# Editing a nanobody against a phage repressor protein

The nanobody in this study covered a largely helical surface of a phage repressor protein. Hydrophobic side chains made up much of that surface, with a loop bearing two aspartates on one side and a lysine on another.

Target sequence: MVVNTQKLKGKIVEKNTTQENVAKLCGMDRTTFYRKMKKGGDDFTIGEIHSMVSGIPLTKDEAMEIFF

Starting nanobody (VHH): DVQLVESGGGLVQAGGSLRVSCAASGRTISDWLVGWFRQAPGKEREFVAAITIRLDLIYYADSVKGRFTISRDSAKNTVYLQMNSLKPEDTAVYYCAAKDKYISIRMTPNDPSAYWGQGTQVTVSS

Co-folded model of the target and the binder:
Amino acid sequence: MVVNTQKLKGKIVEKNTTQENVAKLCGMDRTTFYRKMKKGGDDFTIGEIHSMVSGIPLTKDEAMEIFF
Amino acid sequence: DVQLVESGGGLVQAGGSLRVSCAASGRTISDWLVGWFRQAPGKEREFVAAITIRLDLIYYADSVKGRFTISRDSAKNTVYLQMNSLKPEDTAVYYCAAKDKYISIRMTPNDPSAYWGQGTQVTVSS
Repeated sequence: MVVNTQKLKGKIVEKNTTQENVAKLCGMDRTTFYRKMKKGGDDFTIGEIHSMVSGIPLTKDEAMEIFF
Repeated sequence: DVQLVESGGGLVQAGGSLRVSCAASGRTISDWLVGWFRQAPGKEREFVAAITIRLDLIYYADSVKGRFTISRDSAKNTVYLQMNSLKPEDTAVYYCAAKDKYISIRMTPNDPSAYWGQGTQVTVSS
């Protein structure tokens, strides 16, 4: 199970938001979000993924493609 | 703090079906990630399937895709694994693992950050 960080970046741009705004949705600063992205996204918590799906937003299919 | 109990294992002929359950007590798992793993004798524990309870995001190992279905019943605080078209190669002890929302999404076979059940034996005869 590997997070598709490139697809996540693409969705962030497509939904007219930023990694900084997404970090806020997840309750973290942008430096922490960037670091988790650089590490391949494996460090994102279940709760952070819930926040991204609801707040970006992502459809269920998009979330499956990115996180699963 | 949370206890996981698997049940429903047994002996079944190849081609048959079986449903195993993972019942959680102590805490509600509605925001959690729950996975099934299995371990055959002399082999490493391997991932089978996982579900995020709140969002119903589901992932299967390639070896079981199309044959197994993971699901949940949030009211019963329980996760199920429906196993169809069983093969002798599916013989193993099946374990459930659960990770609360503060833990990473990564699912690993012996994750020390997860709560683990005791396992239930599934035996598929040819």

All structures and all effects of edits were inferred by computation, and none was measured. Residues are numbered sequentially along each chain, without an antibody numbering scheme. Each step edited the template, meaning the best nanobody so far, and was compared with it.

At the start, the binder's CDR2 lay against target His50, Val53, Lys60, Ala63, Met64 and Phe68. CDR3 formed backbone hydrogen bonds with target Phe44, Ile46 and Gly47, and both loops reached target Met1. In CDR1, Leu33 rested on target Ile46.

## Step 1: Arg54→His + Leu55→Ile

Introducing Arg54→His + Leu55→Ile was predicted to lower binding sharply. Both original CDR2 residues had packed against target His50, and Leu55 also met target Val53. The variant could not be placed reliably on the target. Histidine has less reach than arginine and isoleucine branches nearer the backbone than leucine, so either could have spoiled the fit.

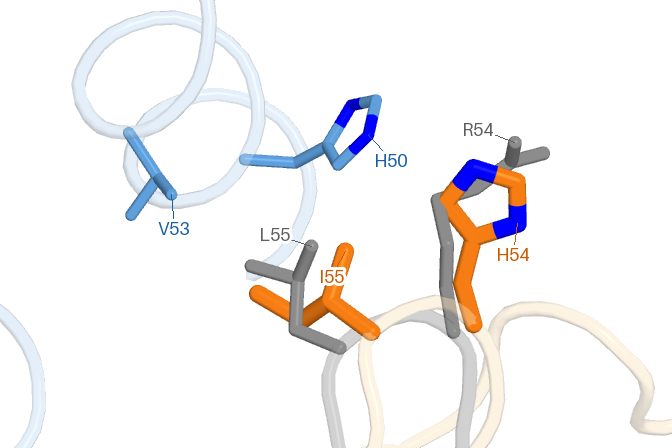
Arg54→His + Leu55→Ile beside target His50 and Val53, with old side chains in gray, new ones in orange and target residues in blue. Throughout, dashed lines are the polar contacts of just the one model drawn; the discussion ignores those that don't recur across predictions.

## Step 2: Asp56→Ser + Tyr102→Lys

The binder with Asp56→Ser + Tyr102→Lys was expected to bind less avidly than the template. Asp56 in CDR2 had made a salt bridge and a backbone hydrogen bond with target Lys60, which the neutral serine only grazed. Position 102 in CDR3 brushed target Thr45 before and after. The lost charge pair was the likelier cause, and a new hydrogen bond from binder Thr52 to target His50 did not make up the difference.

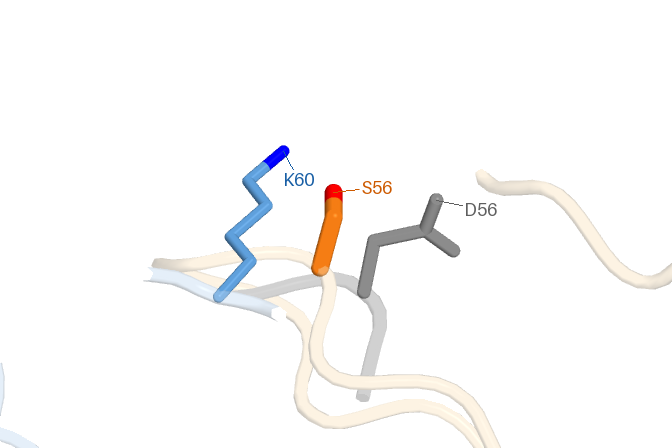
Asp56→Ser beside target Lys60.

## Step 3: Ser104→Asp + Arg106→Tyr

In the model, Ser104→Asp + Arg106→Tyr rendered the binder far less sticky. These CDR3 residues had rested on target Asp43 and Asp42, respectively, and no dependable pose emerged for the variant. Adding a negative charge and removing a positive one beside two aspartates plausibly caused repulsion, though neither edit was tested alone.

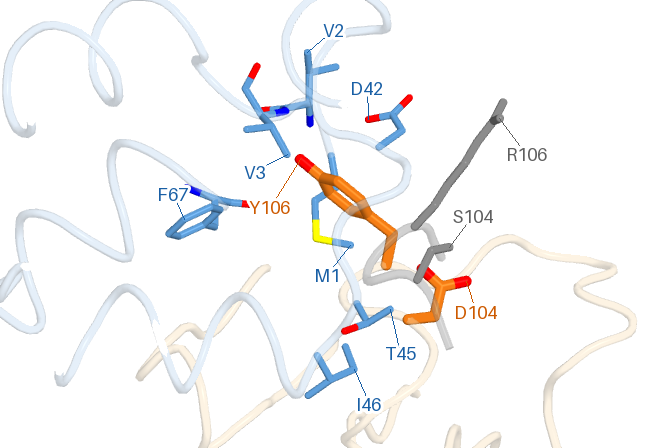
Ser104→Asp + Arg106→Tyr laid onto the template's pose, with target Met1, Val2, Val3, Asp42, Thr45, Ile46 and Phe67.

## Step 4: Ile105→Val

The sequence containing Ile105→Val was predicted to bind more loosely. Valine kept this CDR3 position's backbone hydrogen bond to target Phe44 and still packed against target Ile46, Ile49 and Phe68. Binder Ser104 even gained a hydrogen bond to the backbone of target Asp42. With one carbon fewer, valine may simply have filled the same hydrophobic space less completely.

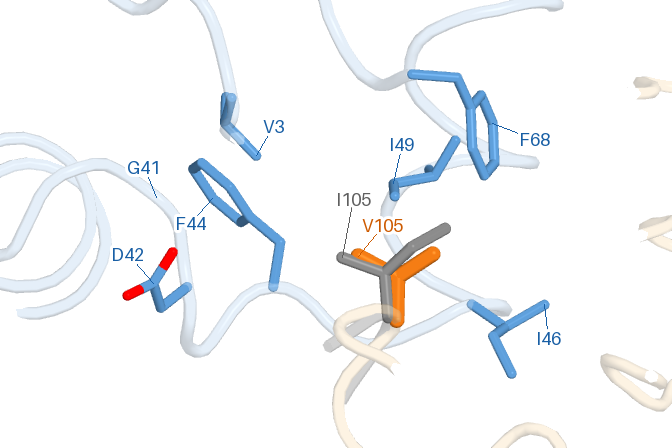
Ile105→Val among target Val3, Gly41, Asp42, Phe44, Ile46, Ile49 and Phe68.

## Step 5: Leu57→Phe

For Leu57→Phe, the computed result was a loss of binding relative to the template. Leu57 in CDR2 had nestled among target Lys60, Ala63, Met64 and Phe68, whereas the variant's placement was uncertain. Phenylalanine is also hydrophobic, so its larger, flat ring was the probable obstacle.

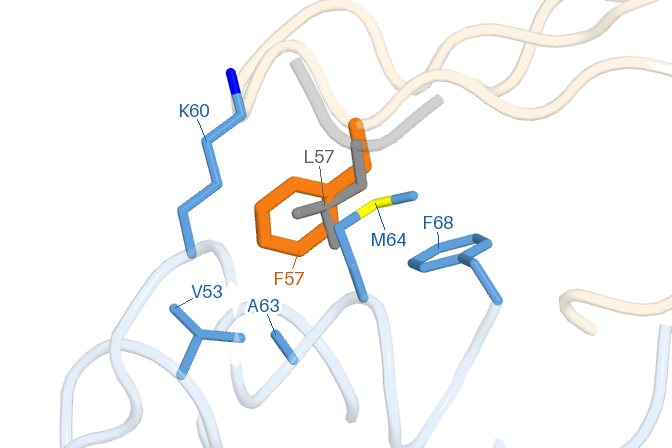
Leu57→Phe with target Val53, Lys60, Ala63, Met64 and Phe68.

## Step 6: Leu57→Pro

The Leu57→Pro variant was predicted to associate far less readily than the template, and it too lacked a trustworthy pose. Proline cannot reach as far as leucine, and it constrains the backbone. Together with step 5, this suggested that the site needed leucine's particular shape.

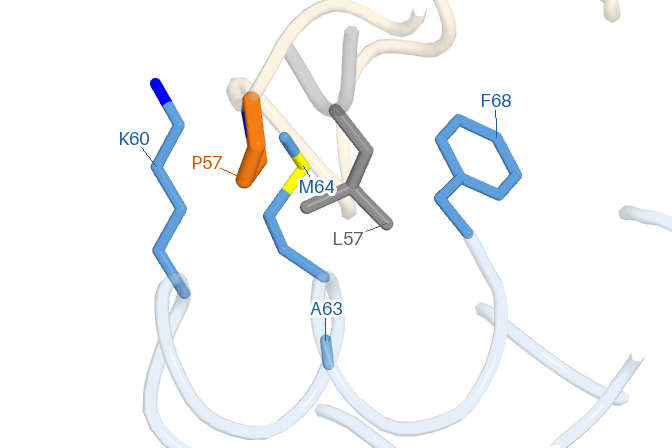
Leu57→Pro laid onto the template's pose, with target Lys60, Ala63, Met64 and Phe68.

## Step 7: Asp100→Trp

Introducing Asp100→Trp lowered predicted binding. Asp100 in CDR3 had only skimmed target Ile46, so its contacts offered little explanation, and the variant's position on the target was unresolved. The bulky ring may have disturbed the shape of the loop.

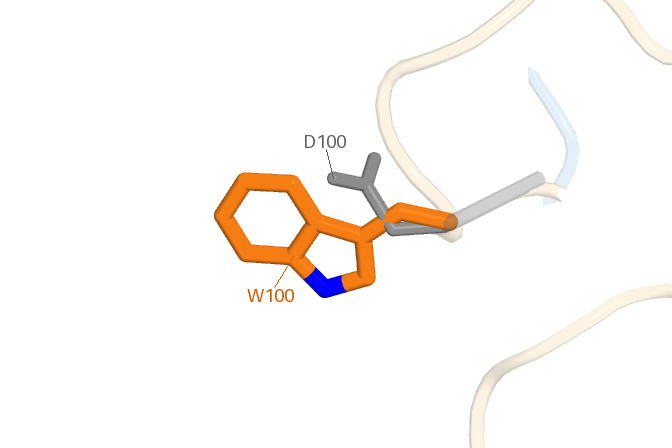
Asp100→Trp, with no target residue close enough to be drawn.

## Step 8: Lys101→Gly

The binder with Lys101→Gly was expected to bind less avidly. Lys101 in CDR3 had formed backbone-to-backbone hydrogen bonds with target Ile46 and Gly47, and the variant gave no reliable pose. Glycine can make such bonds too, but its flexibility may have made the required loop shape harder to hold.

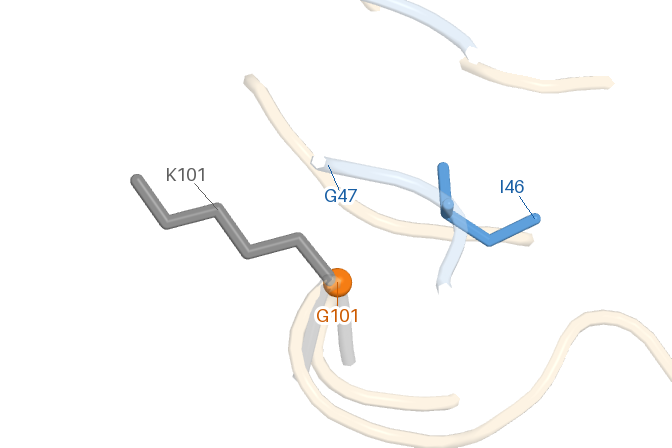
Lys101→Gly beside target Ile46 and Gly47.

## Step 9: Ile58→Trp + Asp100→Phe

Ile58→Trp + Asp100→Phe left the modelled binder less sticky. Ile58 in CDR2 had lightly touched target Met64 and Phe68, and tryptophan packed against Met64. Phe100, like the aspartate, only skimmed target Ile46. Elsewhere, binder Asp56 gained packing with target Lys60, and binder Ser104 bonded to the backbone of target Asp42. These added contacts did not explain the loss. A ring at position 100 was a suspect, given step 7, but the tryptophan could not be cleared.

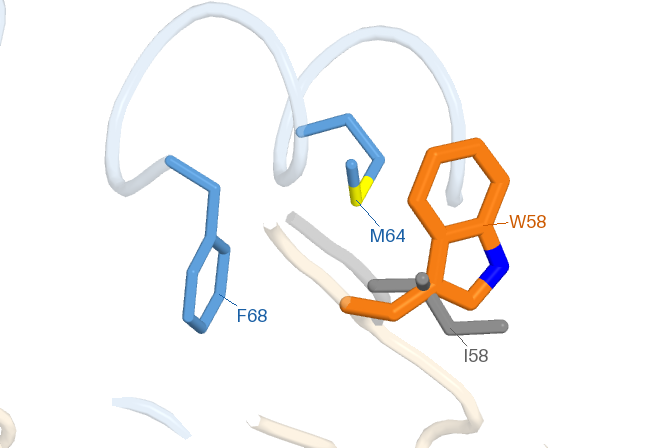
Ile58→Trp beside target Met64 and Phe68.

## Step 10: Tyr59→Arg

The sequence containing Tyr59→Arg was predicted to bind more tightly, and it became the template. Like tyrosine, arginine at this CDR2 position packed against target Met1 and Phe68. Binder Asp56 gained packing with target Lys60, and binder Arg106 formed a salt bridge with target Asp43. Arginine's long stem can preserve nonpolar contact while its tip offers hydrogen bonds, which may have suited this spot at the ends of the target chain.

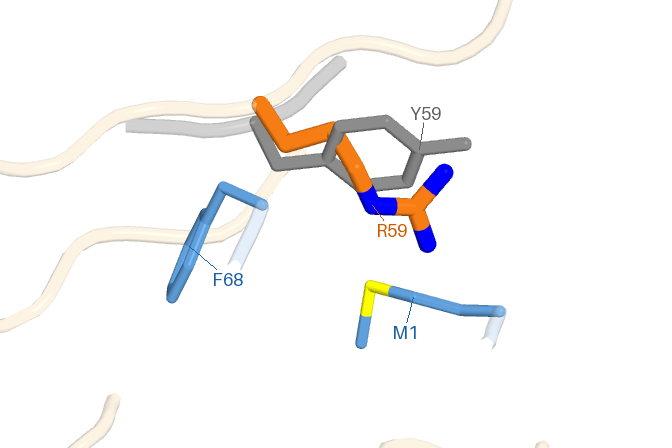
Tyr59→Arg beside target Met1 and Phe68.

## Step 11: Ser104→Gly

For Ser104→Gly, the prediction was a loss of binding relative to the new template. Serine had packed against target Asp43, while glycine only brushed the stretch from target Asp42 to Thr45. Binder Ile105 gained packing with target Ile46, but the salt bridge from binder Arg106 to target Asp43 disappeared. A small, neutral side chain here may have helped steady CDR3 against the acidic loop.

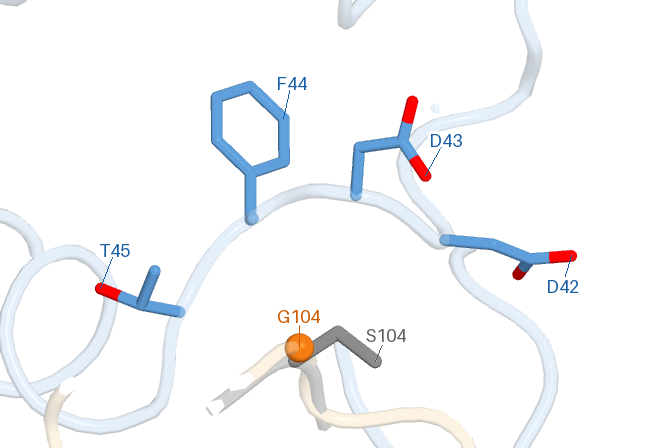
Ser104→Gly beside target Asp42, Asp43, Phe44 and Thr45.

## Step 12: Tyr102→Arg

The Tyr102→Arg variant was predicted to associate about as readily as the template, and it was not kept. Both side chains made only glancing contact with target Thr45. This tolerance of a positive charge pointed further toward Asp56→Ser as the costly edit in step 2.

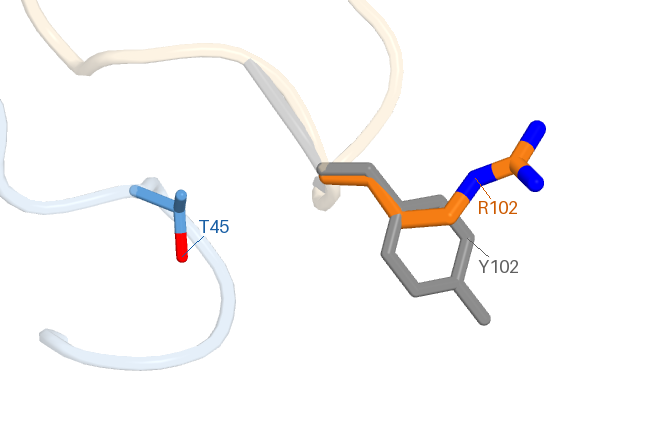
Tyr102→Arg beside target Thr45.

## Step 13: Asp56→Ala + Ile58→Met

Introducing Asp56→Ala + Ile58→Met was computed to lower binding. Alanine gave up the salt bridge and packing with target Lys60. Methionine stayed peripheral, as isoleucine had been, grazing target Lys60, Met64 and Phe68. Binder Ile105 gained packing with target Ile46, but the missing charge pair probably mattered more.

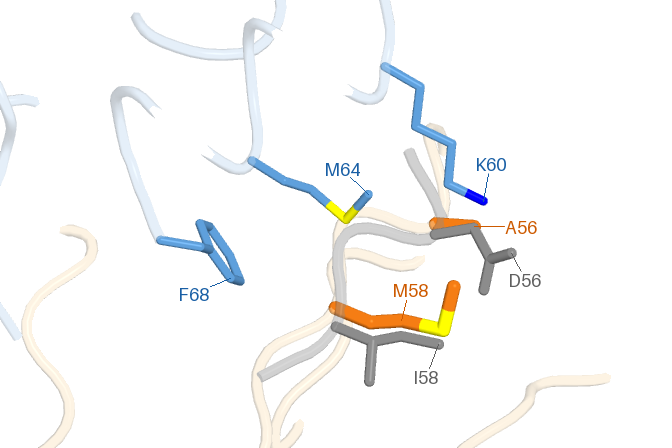
Asp56→Ala + Ile58→Met with target Lys60, Met64 and Phe68.

## Step 14: Asp56→Thr

The binder with Asp56→Thr was expected to bind less avidly than the template. Threonine made only faint contact with target Lys60, and binder Ile105 again picked up target Ile46. This edit isolated position 56. All three neutral replacements had now lost the salt bridge, suggesting that a hydroxyl could not stand in for the negative charge.

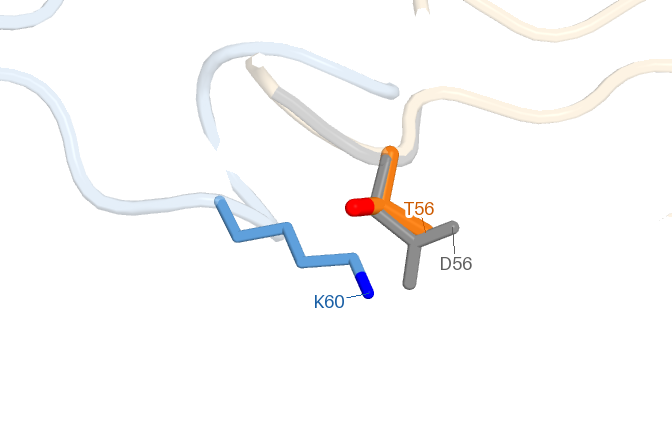
Asp56→Thr beside target Lys60.

## Step 15: Leu57→Phe with Arg59 present

On this template, Leu57→Phe made the modelled binder far less sticky. The ring kept leucine's contacts with target Ala63, Met64 and Phe68 and added Lys60. Binder Leu33, Lys101 and Ile105 gained contacts with target Phe68, Thr45 and Ile46, respectively. However, binder Asp56 lost its packing with target Lys60, and binder Arg106 lost its salt bridge with target Asp43. The ring seemed to fit only by shifting the wider interface.

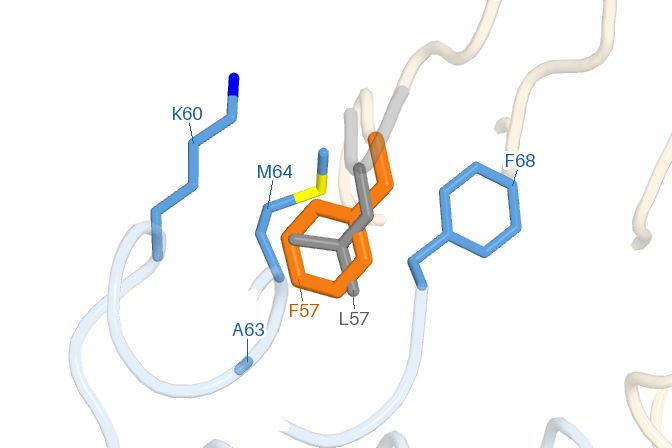
Leu57→Phe among target Lys60, Ala63, Met64 and Phe68.

## Step 16: Ile103→Ser

The sequence containing Ile103→Ser was predicted to bind more tightly, and it became the template. Both residues held target Ile46 through a backbone-to-backbone hydrogen bond, while binder Lys101 lost its packing with Ile46. The contacts did not account for the gain. Perhaps a small polar side chain suited a CDR3 position that engaged the target through its backbone.

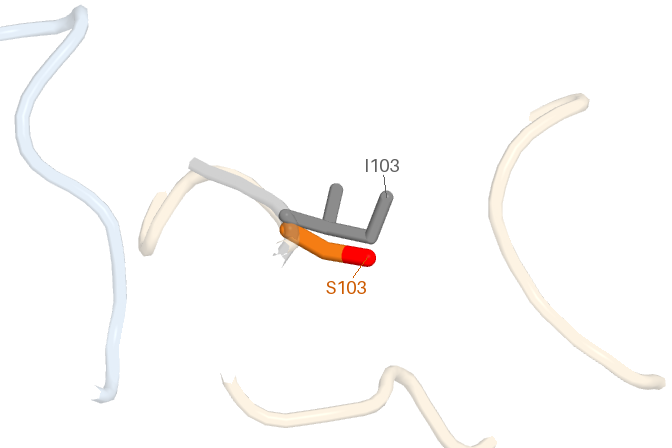
Ile103→Ser, with no target residue close enough to be drawn.

## Step 17: Asp31→Thr + Thr52→Leu

For Asp31→Thr + Thr52→Leu, the computed result was a gain in binding, and both edits were kept. Position 31 in CDR1 lightly touched target Ile46 and His50 before and after. Position 52 in CDR2 continued to pack against target Phe68. Leucine may have covered that ring better, or removing a charge near target Ile46 may have helped, but the two effects could not be separated.

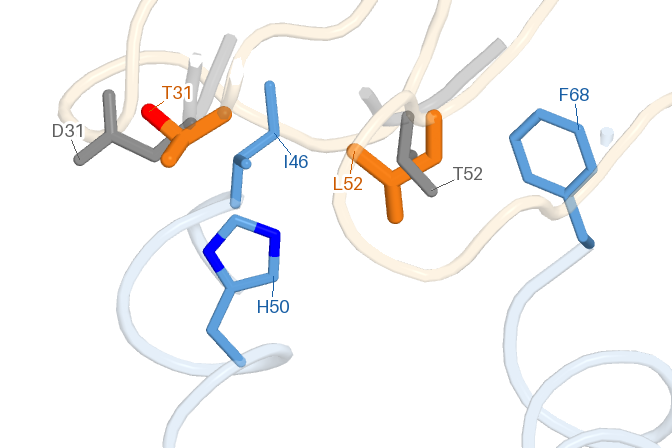
Asp31→Thr + Thr52→Leu with target Ile46, His50 and Phe68.

## The resulting nanobody

The best design carried Asp31→Thr + Thr52→Leu + Tyr59→Arg + Ile103→Ser and was predicted to bind far better than the starting nanobody.

Final sequence: DVQLVESGGGLVQAGGSLRVSCAASGRTISTWLVGWFRQAPGKEREFVAAILIRLDLIRYADSVKGRFTISRDSAKNTVYLQMNSLKPEDTAVYYCAAKDKYSSIRMTPNDPSAYWGQGTQVTVSS

In its confidently modelled interface, binder Arg59 also hydrogen-bonded to the backbone of target Phe68, and the salt bridge from binder Arg106 went to target Asp42.

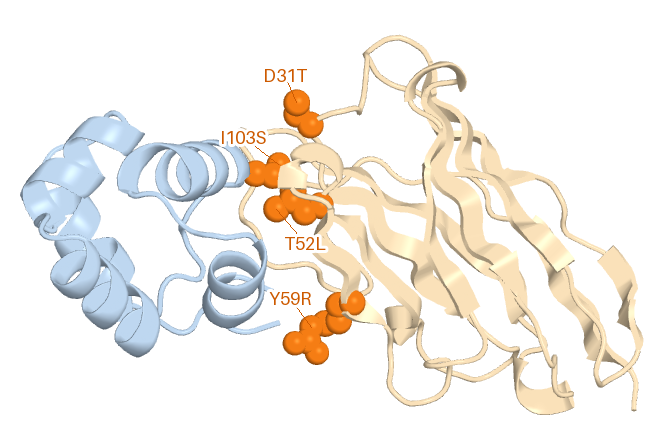
The final complex, with the target in pale blue, the binder in pale orange and side chains that differ from the start as orange spheres.

## What this target wants from a binder

The predictions favored well-fitted aliphatic side chains around target Phe68, especially leucine at binder position 57 and isoleucine at 105. Leu33 and Leu52 joined that cluster, although Leu52 was only tested together with Thr31. Binder Arg54 and Leu55 were best left together on target His50.

Around this core, the predictions favored an aspartate at binder position 56 facing target Lys60, arginine at 59 against target Met1 and Phe68, and Ser104 with Arg106 beside the acidic loop. CDR3 held the target largely through backbone hydrogen bonds, with lysine preferred to glycine at 101 and serine to isoleucine at 103. Position 102 accepted either tyrosine or arginine.

The predictions argued against phenylalanine or proline at binder position 57, a neutral residue at 56, a shorter side chain at 105, glycine at 101 or 104, and probably aromatic rings at 100. They also disfavored making CDR3 more negative where it faced target Asp42 and Asp43.